Researcher: What is the starting design, and how does it sit? The target is a caspase family p20 domain-containing protein from Rotaria magnacalcarata, possibly just one domain of it.

Target sequence: MTSATLRSKKRALVIGIDQYVDKASTLQTCVADAIDLGKALREIKFEISQETNCSYTRFKEMTDNFMRTIQNGDFIVFYFAGHGLQSDDKNYLLSSDYC

Starting nanobody sequence: QVQLVESGGGLVQAGGSLRLSCAASERIENALYMGWFRQAPGKEREFVAAISLIFGSTDYADSVKGRFTISRDNNKNTISLQMNSLKPEDTAVYYCAALRLVPRGGGSIGELHWGQGTQVTVSS

A model of the two together, with the target as the first chain:
């Protein structure tokens, strides 16, 4: 058995956002979809980081940490359900506190 | 399929500078992050720097903070790493990485892509 094989991990970051500052932007299924995916991934032994209806600061913190800790050979899942916004060259994912 | 190609590696004296570039083979308008990792002989690959395309911010490993600067070229899906005040401990293969979003179901799934790497050697 090699140490390198034992270090490879199944890791997921799962985000779902239904609630927004502008109540007209409220969604219905994104939180539930995130929870359902997290449960399914946990059953196949993923290490899950999961948040629902998180702030910009929290979303950024979790996403930055996820990126910083990726190792060679990790099997990763990143999932986001919520509002997106496209501008010419960029995609934006909107956190719960977006105004 | 997206390919990431690094360039700018080489041999440099301690205290010197290098600038690495990473170009994507096609536009990555749906990227979440692009960044740099490095792997020294006999060590695990470690995080160096990233730019978050959805947050418009940068992040650095403590060991390079203040010496390295990551930037993005808006016209070409290219990121760069300016490496100043180089030390022998910075010797490694430097890999570009991108995490891009792909729509799936009612949400988006991130896909991780790696480049082939470029050697940086800092002599004492």
């Amino acid at each position: 058995m090699t140490s390198a094989t034992l270090r490879s991990k199944k890791r997921a970051l799962v985000i779902g956002i239904d609630q927004y500052v502008d109540k007209a932007s409220t969604l219905q299924t994104c939180v539930a979809d995130a929870i359902d995916l997290g449960k399914a991934l946990r059953e196949i032994k993923f290490e899950i980081s999961q948040e629902t209806n998180c702030s910009y600061t929290r979303f950024k913190e979790m996403t930055d940490n996820f990126m910083r800790t990726i190792q060679n050979g990790d099997f990763i899942v990143f999932y986001f359900a919520g509002h997106g916004l496209q501008s010419d060259d960029k995609n934006y994912l909107l956190s719960s506190d977006y105004c | 399929q997206v390919q990431l190609v690094e360039s700018g590696g080489g041999l440099v004296q301690a205290g010197g500078s290098l600038r690495l570039s990473c170009a994507a083979s096609e536009r990555i308008e749906n990227a979440l992050y692009m960044g740099w990792f490095r792997q020294a002989p006999g060590k695990e690959r470690e995080f160096v720097a990233a730019i978050s395309l959805i947050f418009g911010s940068t992040d650095y490993a403590d060991s390079v903070k203040g010496r390295f600067t990551i930037s993005r070229d808006n016209n070409k899906n290219t990121i760069s790493l300016q490496m100043n005040s180089l030390k022998p401990e910075d010797t490694a293969v430097y890999y570009c990485a991108a995490l891009r979003l792909v729509p799936r179901g009612g949400g988006s799934i991130g896909e991780l892509h790696w480049g082939q790497g470029t050697q940086v050697t800092v002599s004492s």

Modeller: Structures and binding changes alike are computed predictions, with nothing measured. Numbering is sequential, without an antibody scheme. The nanobody's Tyr33 in CDR1 and Phe55 in CDR2 lie against a target helix, with framework Phe37 and Phe47 further along it. CDR3 runs beside a target strand, its Ser108 and Gly110 making backbone hydrogen bonds to Phe80 and Phe78. Each mutant is compared with the working design, the best so far.

Researcher: Take R27H, F55E and G106W. Arg27 grazes target Asp89, and Gly106 brushes Tyr79 and Ala81. Phe55 packs against target Tyr56, Phe59, Lys60 and Thr63, its backbone bonding to Tyr56.

Modeller: Predicted binding is greatly reduced. His27 has no steady contact, and Trp106 rests on target Tyr79. Glu55 hydrogen-bonds to Tyr56 but loses the ring's packing, a plausible cost.

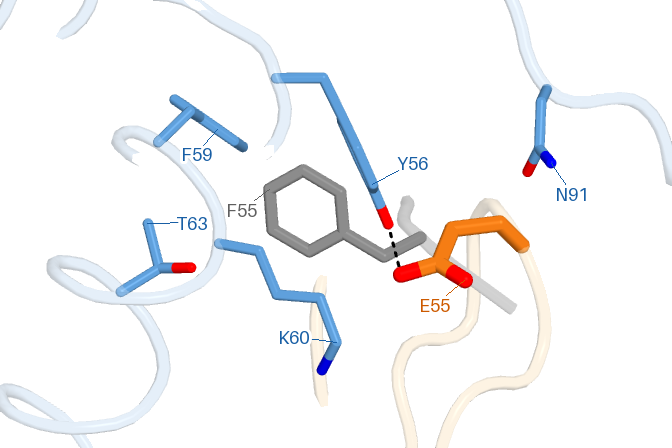
F55E is shown with target Tyr56, Phe59, Lys60 and Thr63, the old side chain gray, the new one orange and target residues blue. Dashes in these pictures mark polar contacts in a single prediction; only those that persist from model to model count as bonds in the text.

Researcher: What about L101Y and R104L in CDR3? Leu101 lies on target Phe78 and Leu93, while Arg104 has no steady partner.

Modeller: The pair is predicted to be neutral, so the working design stays. Tyr101 packs on target Asn91 instead, and Leu104 skims Tyr79. Gains and losses may balance.

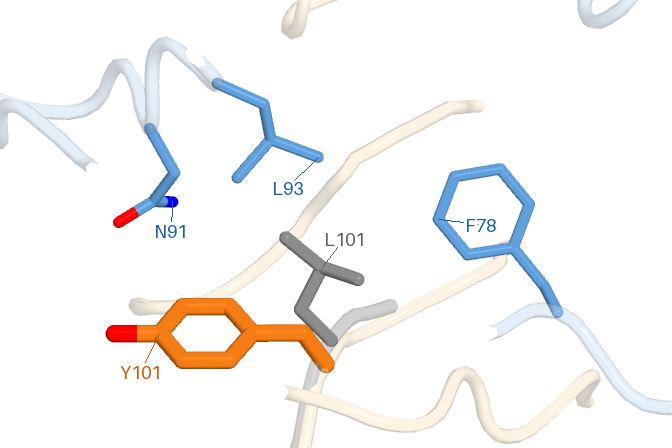
L101Y is shown with target Phe78, Asn91 and Leu93.

Researcher: And E29R with Y33I? Glu29's backbone bonds to target Asn91. Tyr33 contacts Thr63, Asp64 and Met67, hydrogen-bonding to Asp64.

Modeller: That mutant is far inferior by the score. No reliable arrangement emerges, so contacts cannot say whether the charge reversal or the lost ring matters more.

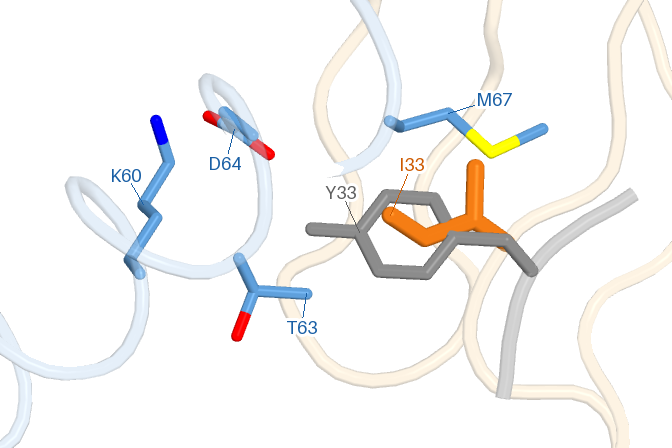
Y33I is shown with target Lys60, Thr63, Asp64 and Met67.

Researcher: Consider F55K and S108N. Phe55 covers the helix patch, and Ser108 pairs with target Phe80 through its backbone.

Modeller: Predicted binding is reduced. Asn108 keeps the backbone bond, but Lys55 packs only on target Tyr56. A flexible, charged chain probably covers this patch poorly.

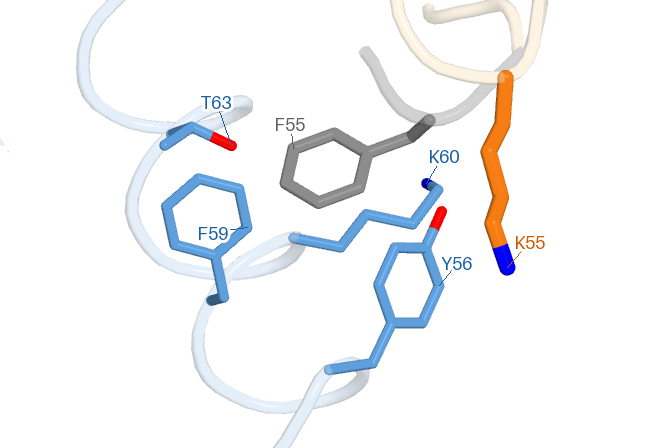
F55K is shown with target Tyr56, Phe59, Lys60 and Thr63.

Researcher: How about Y33R, F55Y and L101G? They replace both rings on the helix and the leucine touching target Phe78 and Leu93.

Modeller: Together they are predicted to be severely damaging. The complex cannot be placed with confidence, which leaves the cause unresolved.

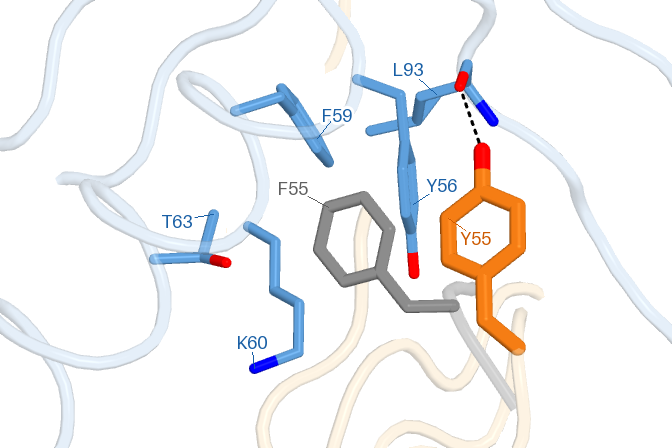
F55Y is shown with target Tyr56, Phe59, Lys60, Thr63 and Leu93.

Researcher: What do Y33F and I109F do? Tyr33 hydrogen-bonds to target Asp64, and CDR3's Ile109 leans on Tyr79.

Modeller: Predicted binding is improved, and this becomes the working design. Phe33 gives up the hydrogen bonds and packs on target Met67 and Ile70, while Phe109 reaches Leu37 and Val77 as well as Tyr79. The binder's Phe37 and Phe47 gain contacts too. Broader nonpolar burial likely helps, though neither change is isolated.

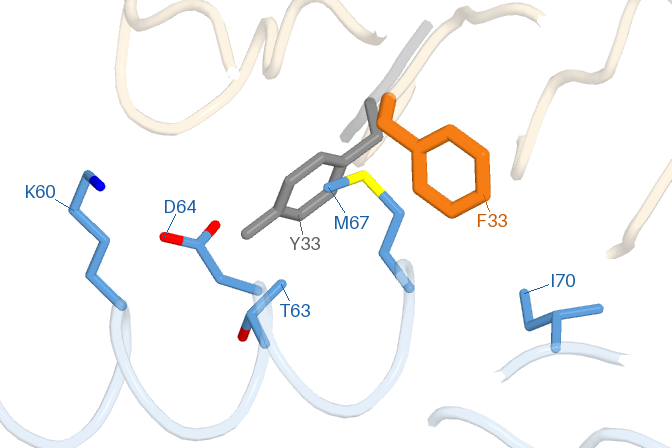
Y33F is shown with target Asp64, Met67 and Ile70.

Researcher: Now D59P, S108D and L112I. CDR2's Asp59 forms a salt bridge with target Arg68 and touches Met67, close to the like-charged Asp64. Ser108 pairs with Phe80, and CDR3's Leu112 grazes Ile70 and Ile76.

Modeller: The mutant is predicted to bind worse. Asp108 keeps the pairing and Ile112 packs on target Ile76, but Pro59 cannot form the salt bridge. That loss may contribute, as may a charge beside nonpolar Phe80.

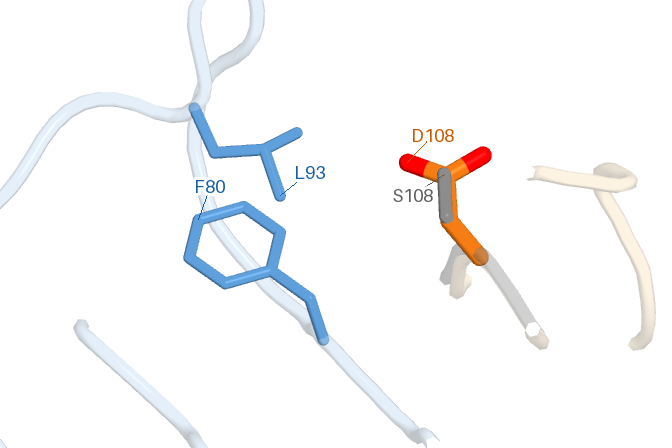
S108D is shown with target Phe80 and Leu93.

Researcher: What of I54G, F55N and S108A? CDR2's Ile54 rests on target Leu93, Phe55 on the helix, and Ser108 alongside Phe80.

Modeller: They are predicted to be strongly deleterious, with no dependable binding arrangement. Removing two neighbouring hydrophobic side chains could undermine CDR2, but there are no contacts to confirm it.

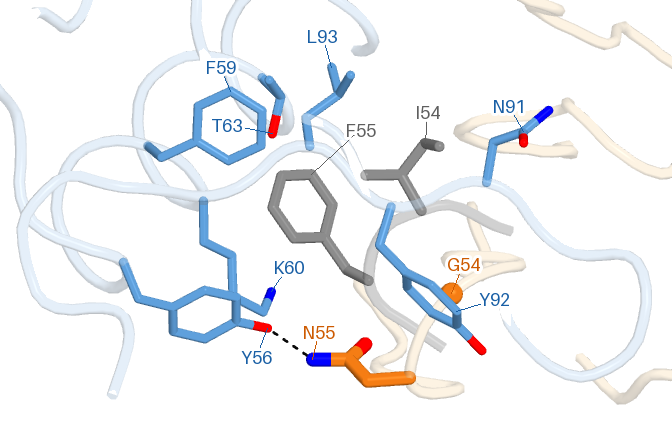
F55N and I54G are shown with target Tyr56, Phe59, Tyr92 and Leu93.

Researcher: Take F55M, D59V and F109Y. Phe55 holds the helix patch, Asp59 bridges to target Arg68, and Phe109 touches Leu37, Val77 and Tyr79.

Modeller: By the score, this is much inferior. Tyr109 keeps the same partners, but Val59 merely packs on target Arg68, and Met55 only on Tyr56. Hydrophobicity alone may not replace a flat ring, although the salt bridge disappears too.

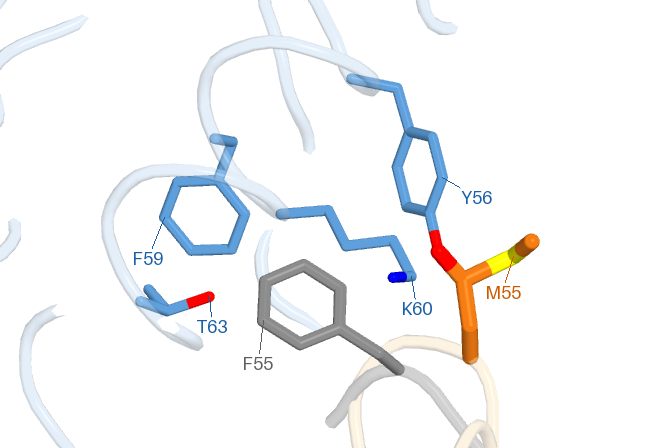
F55M is shown with target Tyr56, Phe59, Lys60 and Thr63.

Researcher: And E29H with F33W? Glu29 now only brushes target Asn91, while Phe33 sits on Met67 and Ile70.

Modeller: Predicted binding is essentially unchanged, and neither is kept. His29 makes a backbone bond to target Asn91, and Trp33 retains Met67 but loses Ile70. The larger ring seems to fit with no net benefit.

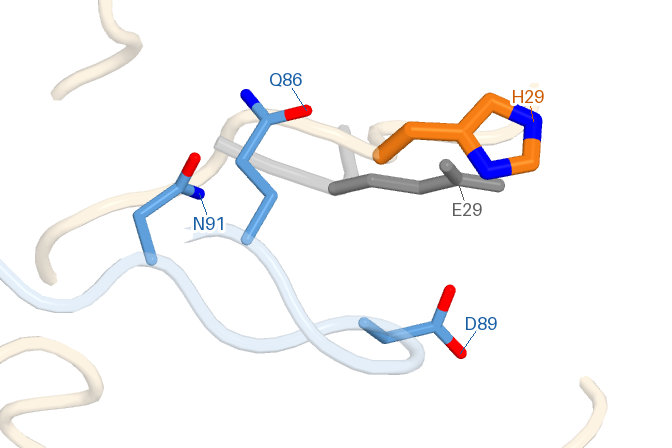
E29H is shown with target Gln86, Asp89 and Asn91.

Researcher: What about F55Y with S108A, replacing the ring on target Tyr56 and the serine paired with Phe80?

Modeller: These are predicted to be tolerated, without displacing the working design. Tyr55 packs on target Tyr56, Phe59 and Tyr92 and hydrogen-bonds to Leu93's backbone. Ala108 keeps the pairing, which needs no particular side chain. The earlier losses involving these changes therefore probably owe more to their companions.

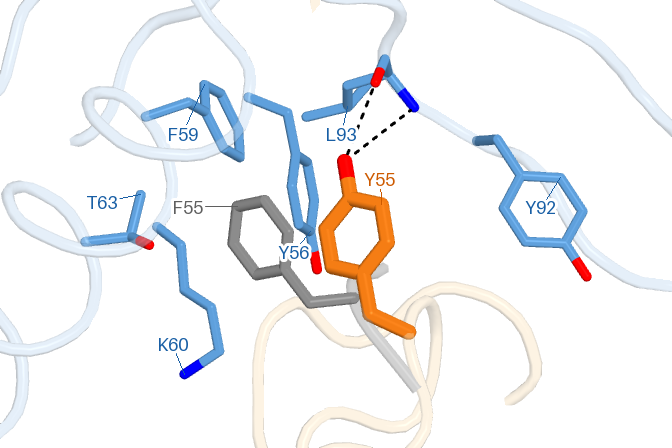
F55Y is shown with target Tyr56, Phe59, Tyr92 and Leu93.

Researcher: Consider F55A and D59K. Phe55 spans the patch from target Tyr56 to Thr63, and Asp59 pairs with Arg68.

Modeller: The prediction is for far worse binding. The nanobody shifts, leaving Ala55 at target Asp64 and Lys59 on Met67, bonded to Ile70's backbone. Losing the ring while reversing the charge facing Arg68 plausibly dislodges it.

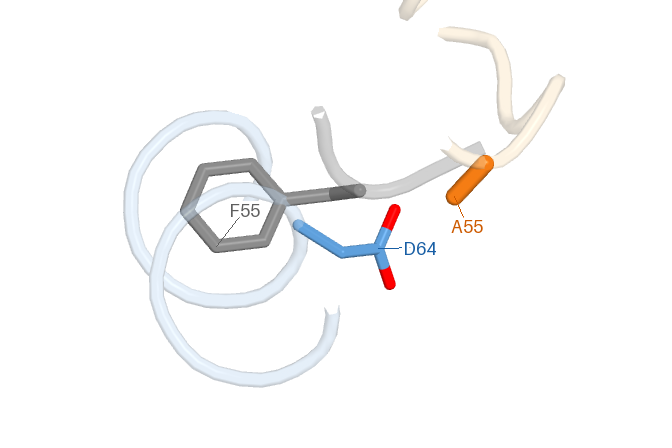
F55A is shown with target Asp64, the old binder superposed on the new pose.

Researcher: How do G56L and S108W fare? CDR2's Gly56 has no steady contact, and Ser108 offers only its backbone bond to target Phe80.

Modeller: They are predicted to be advantageous, and both enter the working design. Trp108 keeps that bond and adds packing on target Phe80 and Leu93. Leu56 only skims Lys90 and Tyr92, so the tryptophan, covering nonpolar surface that serine leaves open, is the likelier contributor.

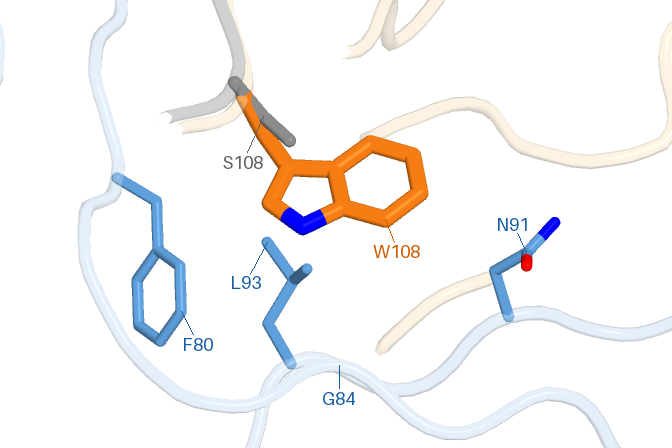
S108W is shown with target Phe80, Gly84, Asn91 and Leu93.

Researcher: Now F55T and S57M, both in CDR2. Phe55 lies across the helix, and Ser57 grazes target Lys60.

Modeller: Predicted binding is sharply reduced. Met57 packs on target Lys60, but Thr55 retains only Tyr56, and the binder's Ile54 loses Leu93. Threonine is probably too small to stand in for the ring.

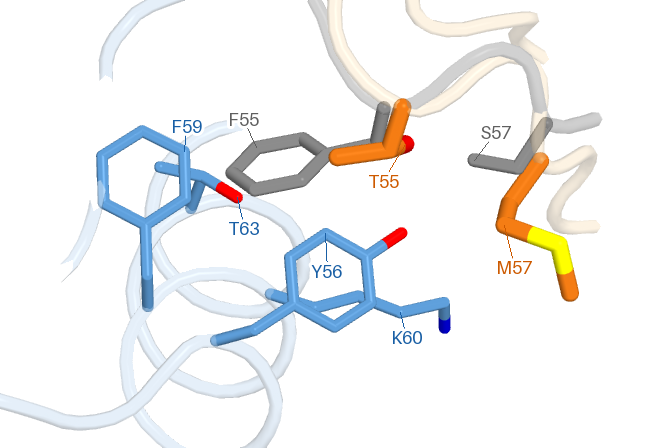
F55T and S57M are shown with target Tyr56, Phe59, Lys60 and Thr63.

Researcher: What of I54N, L56Q and G107S? Ile54 packs on target Leu93, Leu56 skims Lys90 and Tyr92, and CDR3's Gly107 brushes Tyr79, Phe80 and Ala81.

Modeller: This mutant is superior by the score and becomes the working design. Asn54 stays against target Leu93 and hydrogen-bonds to its backbone. Ser107 bonds to Tyr79 and packs on it and Ala81, while Gln56 remains marginal. Small polar groups finding partners could explain the shared gain.

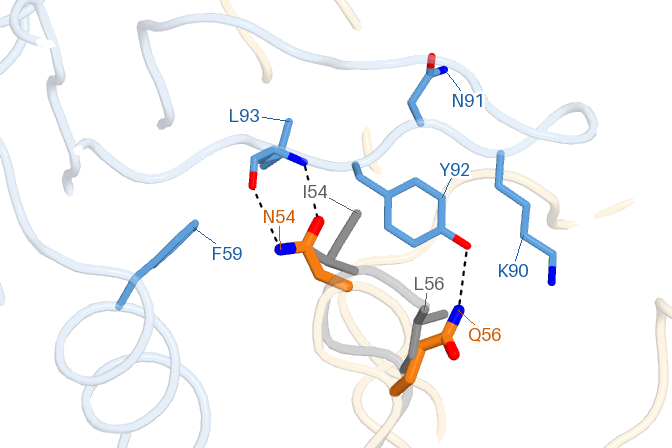
I54N and L56Q are shown with target Lys90, Asn91, Tyr92 and Leu93.

Researcher: And E29F, S57Q and L112K? Glu29 lightly touches target Asp89 and Lys90, Ser57 grazes Lys60, and Leu112 now packs on Ile70.

Modeller: The combination is predicted to be highly deleterious. Phe29 skims target Asn91, Gln57 bonds to Lys60, and Lys112 lies on Ile76, bonding to Asp74's backbone. Both it and the binder's Trp114 lose Ile70, so the new hydrogen bonds may not repay the lost nonpolar packing.

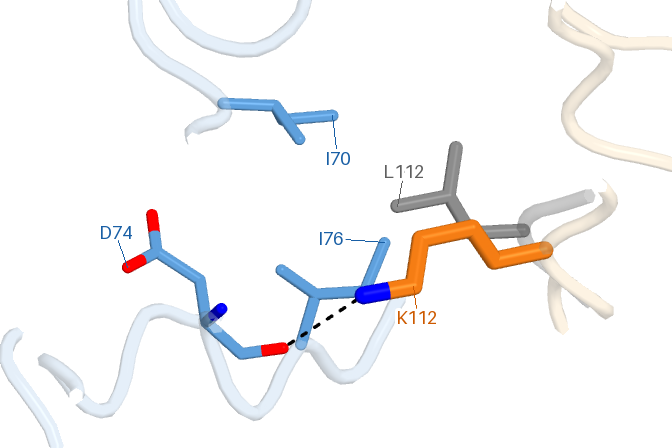
L112K is shown with target Ile70, Asp74 and Ile76.

Researcher: Take F55D, D59G and F109V. Phe55 covers the helix patch, Asp59 bridges to target Arg68, and Phe109 rests on Tyr79.

Modeller: It is predicted to bind much worse. Asp55 gains a salt bridge with target Lys60 and bonds to Tyr56, but its packing is gone. Gly59 and Val109 hardly reach the target. The new charge pair apparently cannot offset those losses.

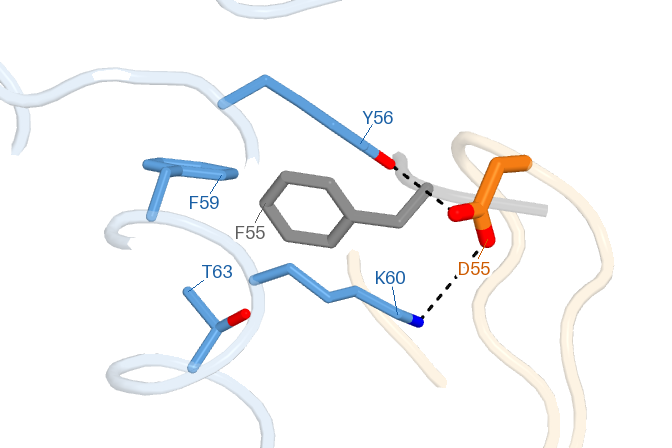
F55D is shown with target Tyr56, Phe59, Lys60 and Thr63.

Researcher: What about S52H and W108F? CDR2's Ser52 has no steady contact. Trp108 pairs with target Phe80 and packs on it, His83, Gly84 and Leu93.

Modeller: The effect is predicted to be neutral, so the working design stands. His52 reaches target Thr63 and Met67. Phe108 keeps the pairing and most of the packing, trading His83 for Asn91, which suggests that either ring can serve.

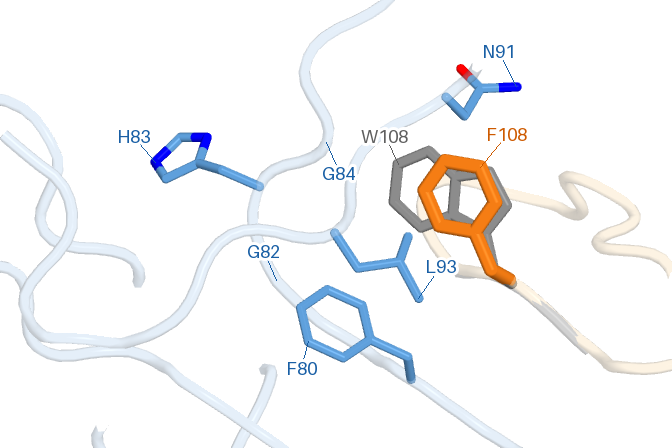
W108F is shown with target Phe80, His83, Gly84, Asn91 and Leu93.

Researcher: And Q56T with F109L? Gln56 brushes target Tyr92, and Phe109 lies on Tyr79.

Modeller: Predicted binding stays about level, and neither is carried forward. Thr56 and Leu109 keep those contacts, though the binder's Ser107 loses its hydrogen bond to target Tyr79. Position 109 seems not to require a ring.

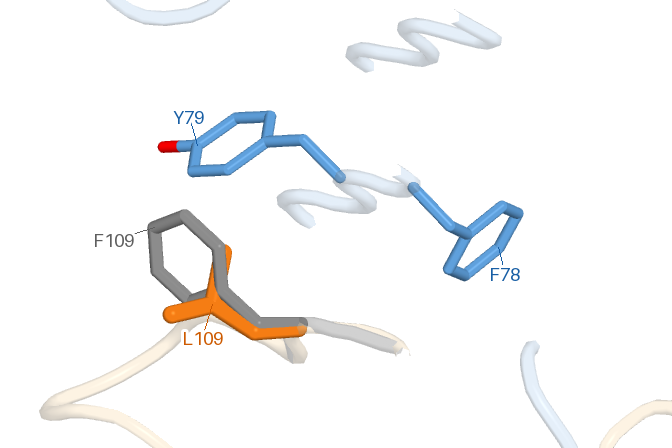
F109L is shown with target Phe78 and Tyr79.

Researcher: Which design comes out best overall?

Modeller: The one carrying Y33F, I54N, G56Q, G107S, S108W and I109F. It is predicted to bind far better than the start, with a confidently modelled interface.

Final sequence: QVQLVESGGGLVQAGGSLRLSCAASERIENALFMGWFRQAPGKEREFVAAISLNFQSTDYADSVKGRFTISRDNNKNTISLQMNSLKPEDTAVYYCAALRLVPRGGSWFGELHWGQGTQVTVSS

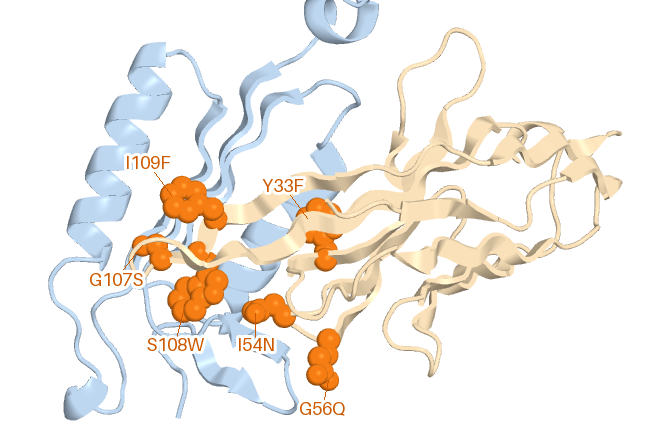
The final complex is shown with the target pale blue, the binder pale orange and side chains differing from the start as orange spheres.

Researcher: So what does this target want from a binder?

Modeller: The predictions favor an aromatic ring at binder position 55, phenylalanine or tyrosine, against target Tyr56 and Phe59, and another at 33 against Met67. They favor CDR3 pairing with the target strand through the backbones of 108 and 110, with a large aromatic at 108 over Phe80 and Leu93, and hydrophobic side chains at 109 on Tyr79 and 112 on Ile70. Around that core, they favor asparagine at 54 and serine at 107 for hydrogen bonds, and aspartate at 59 facing target Arg68.

The main thing to avoid is a nonaromatic residue at 55, since every such mutant is predicted to bind worse. Replacing Asp59, removing the ring at 33 or putting lysine at 112 also accompanies predicted losses. Because changes always come in groups, these individual preferences remain inferences.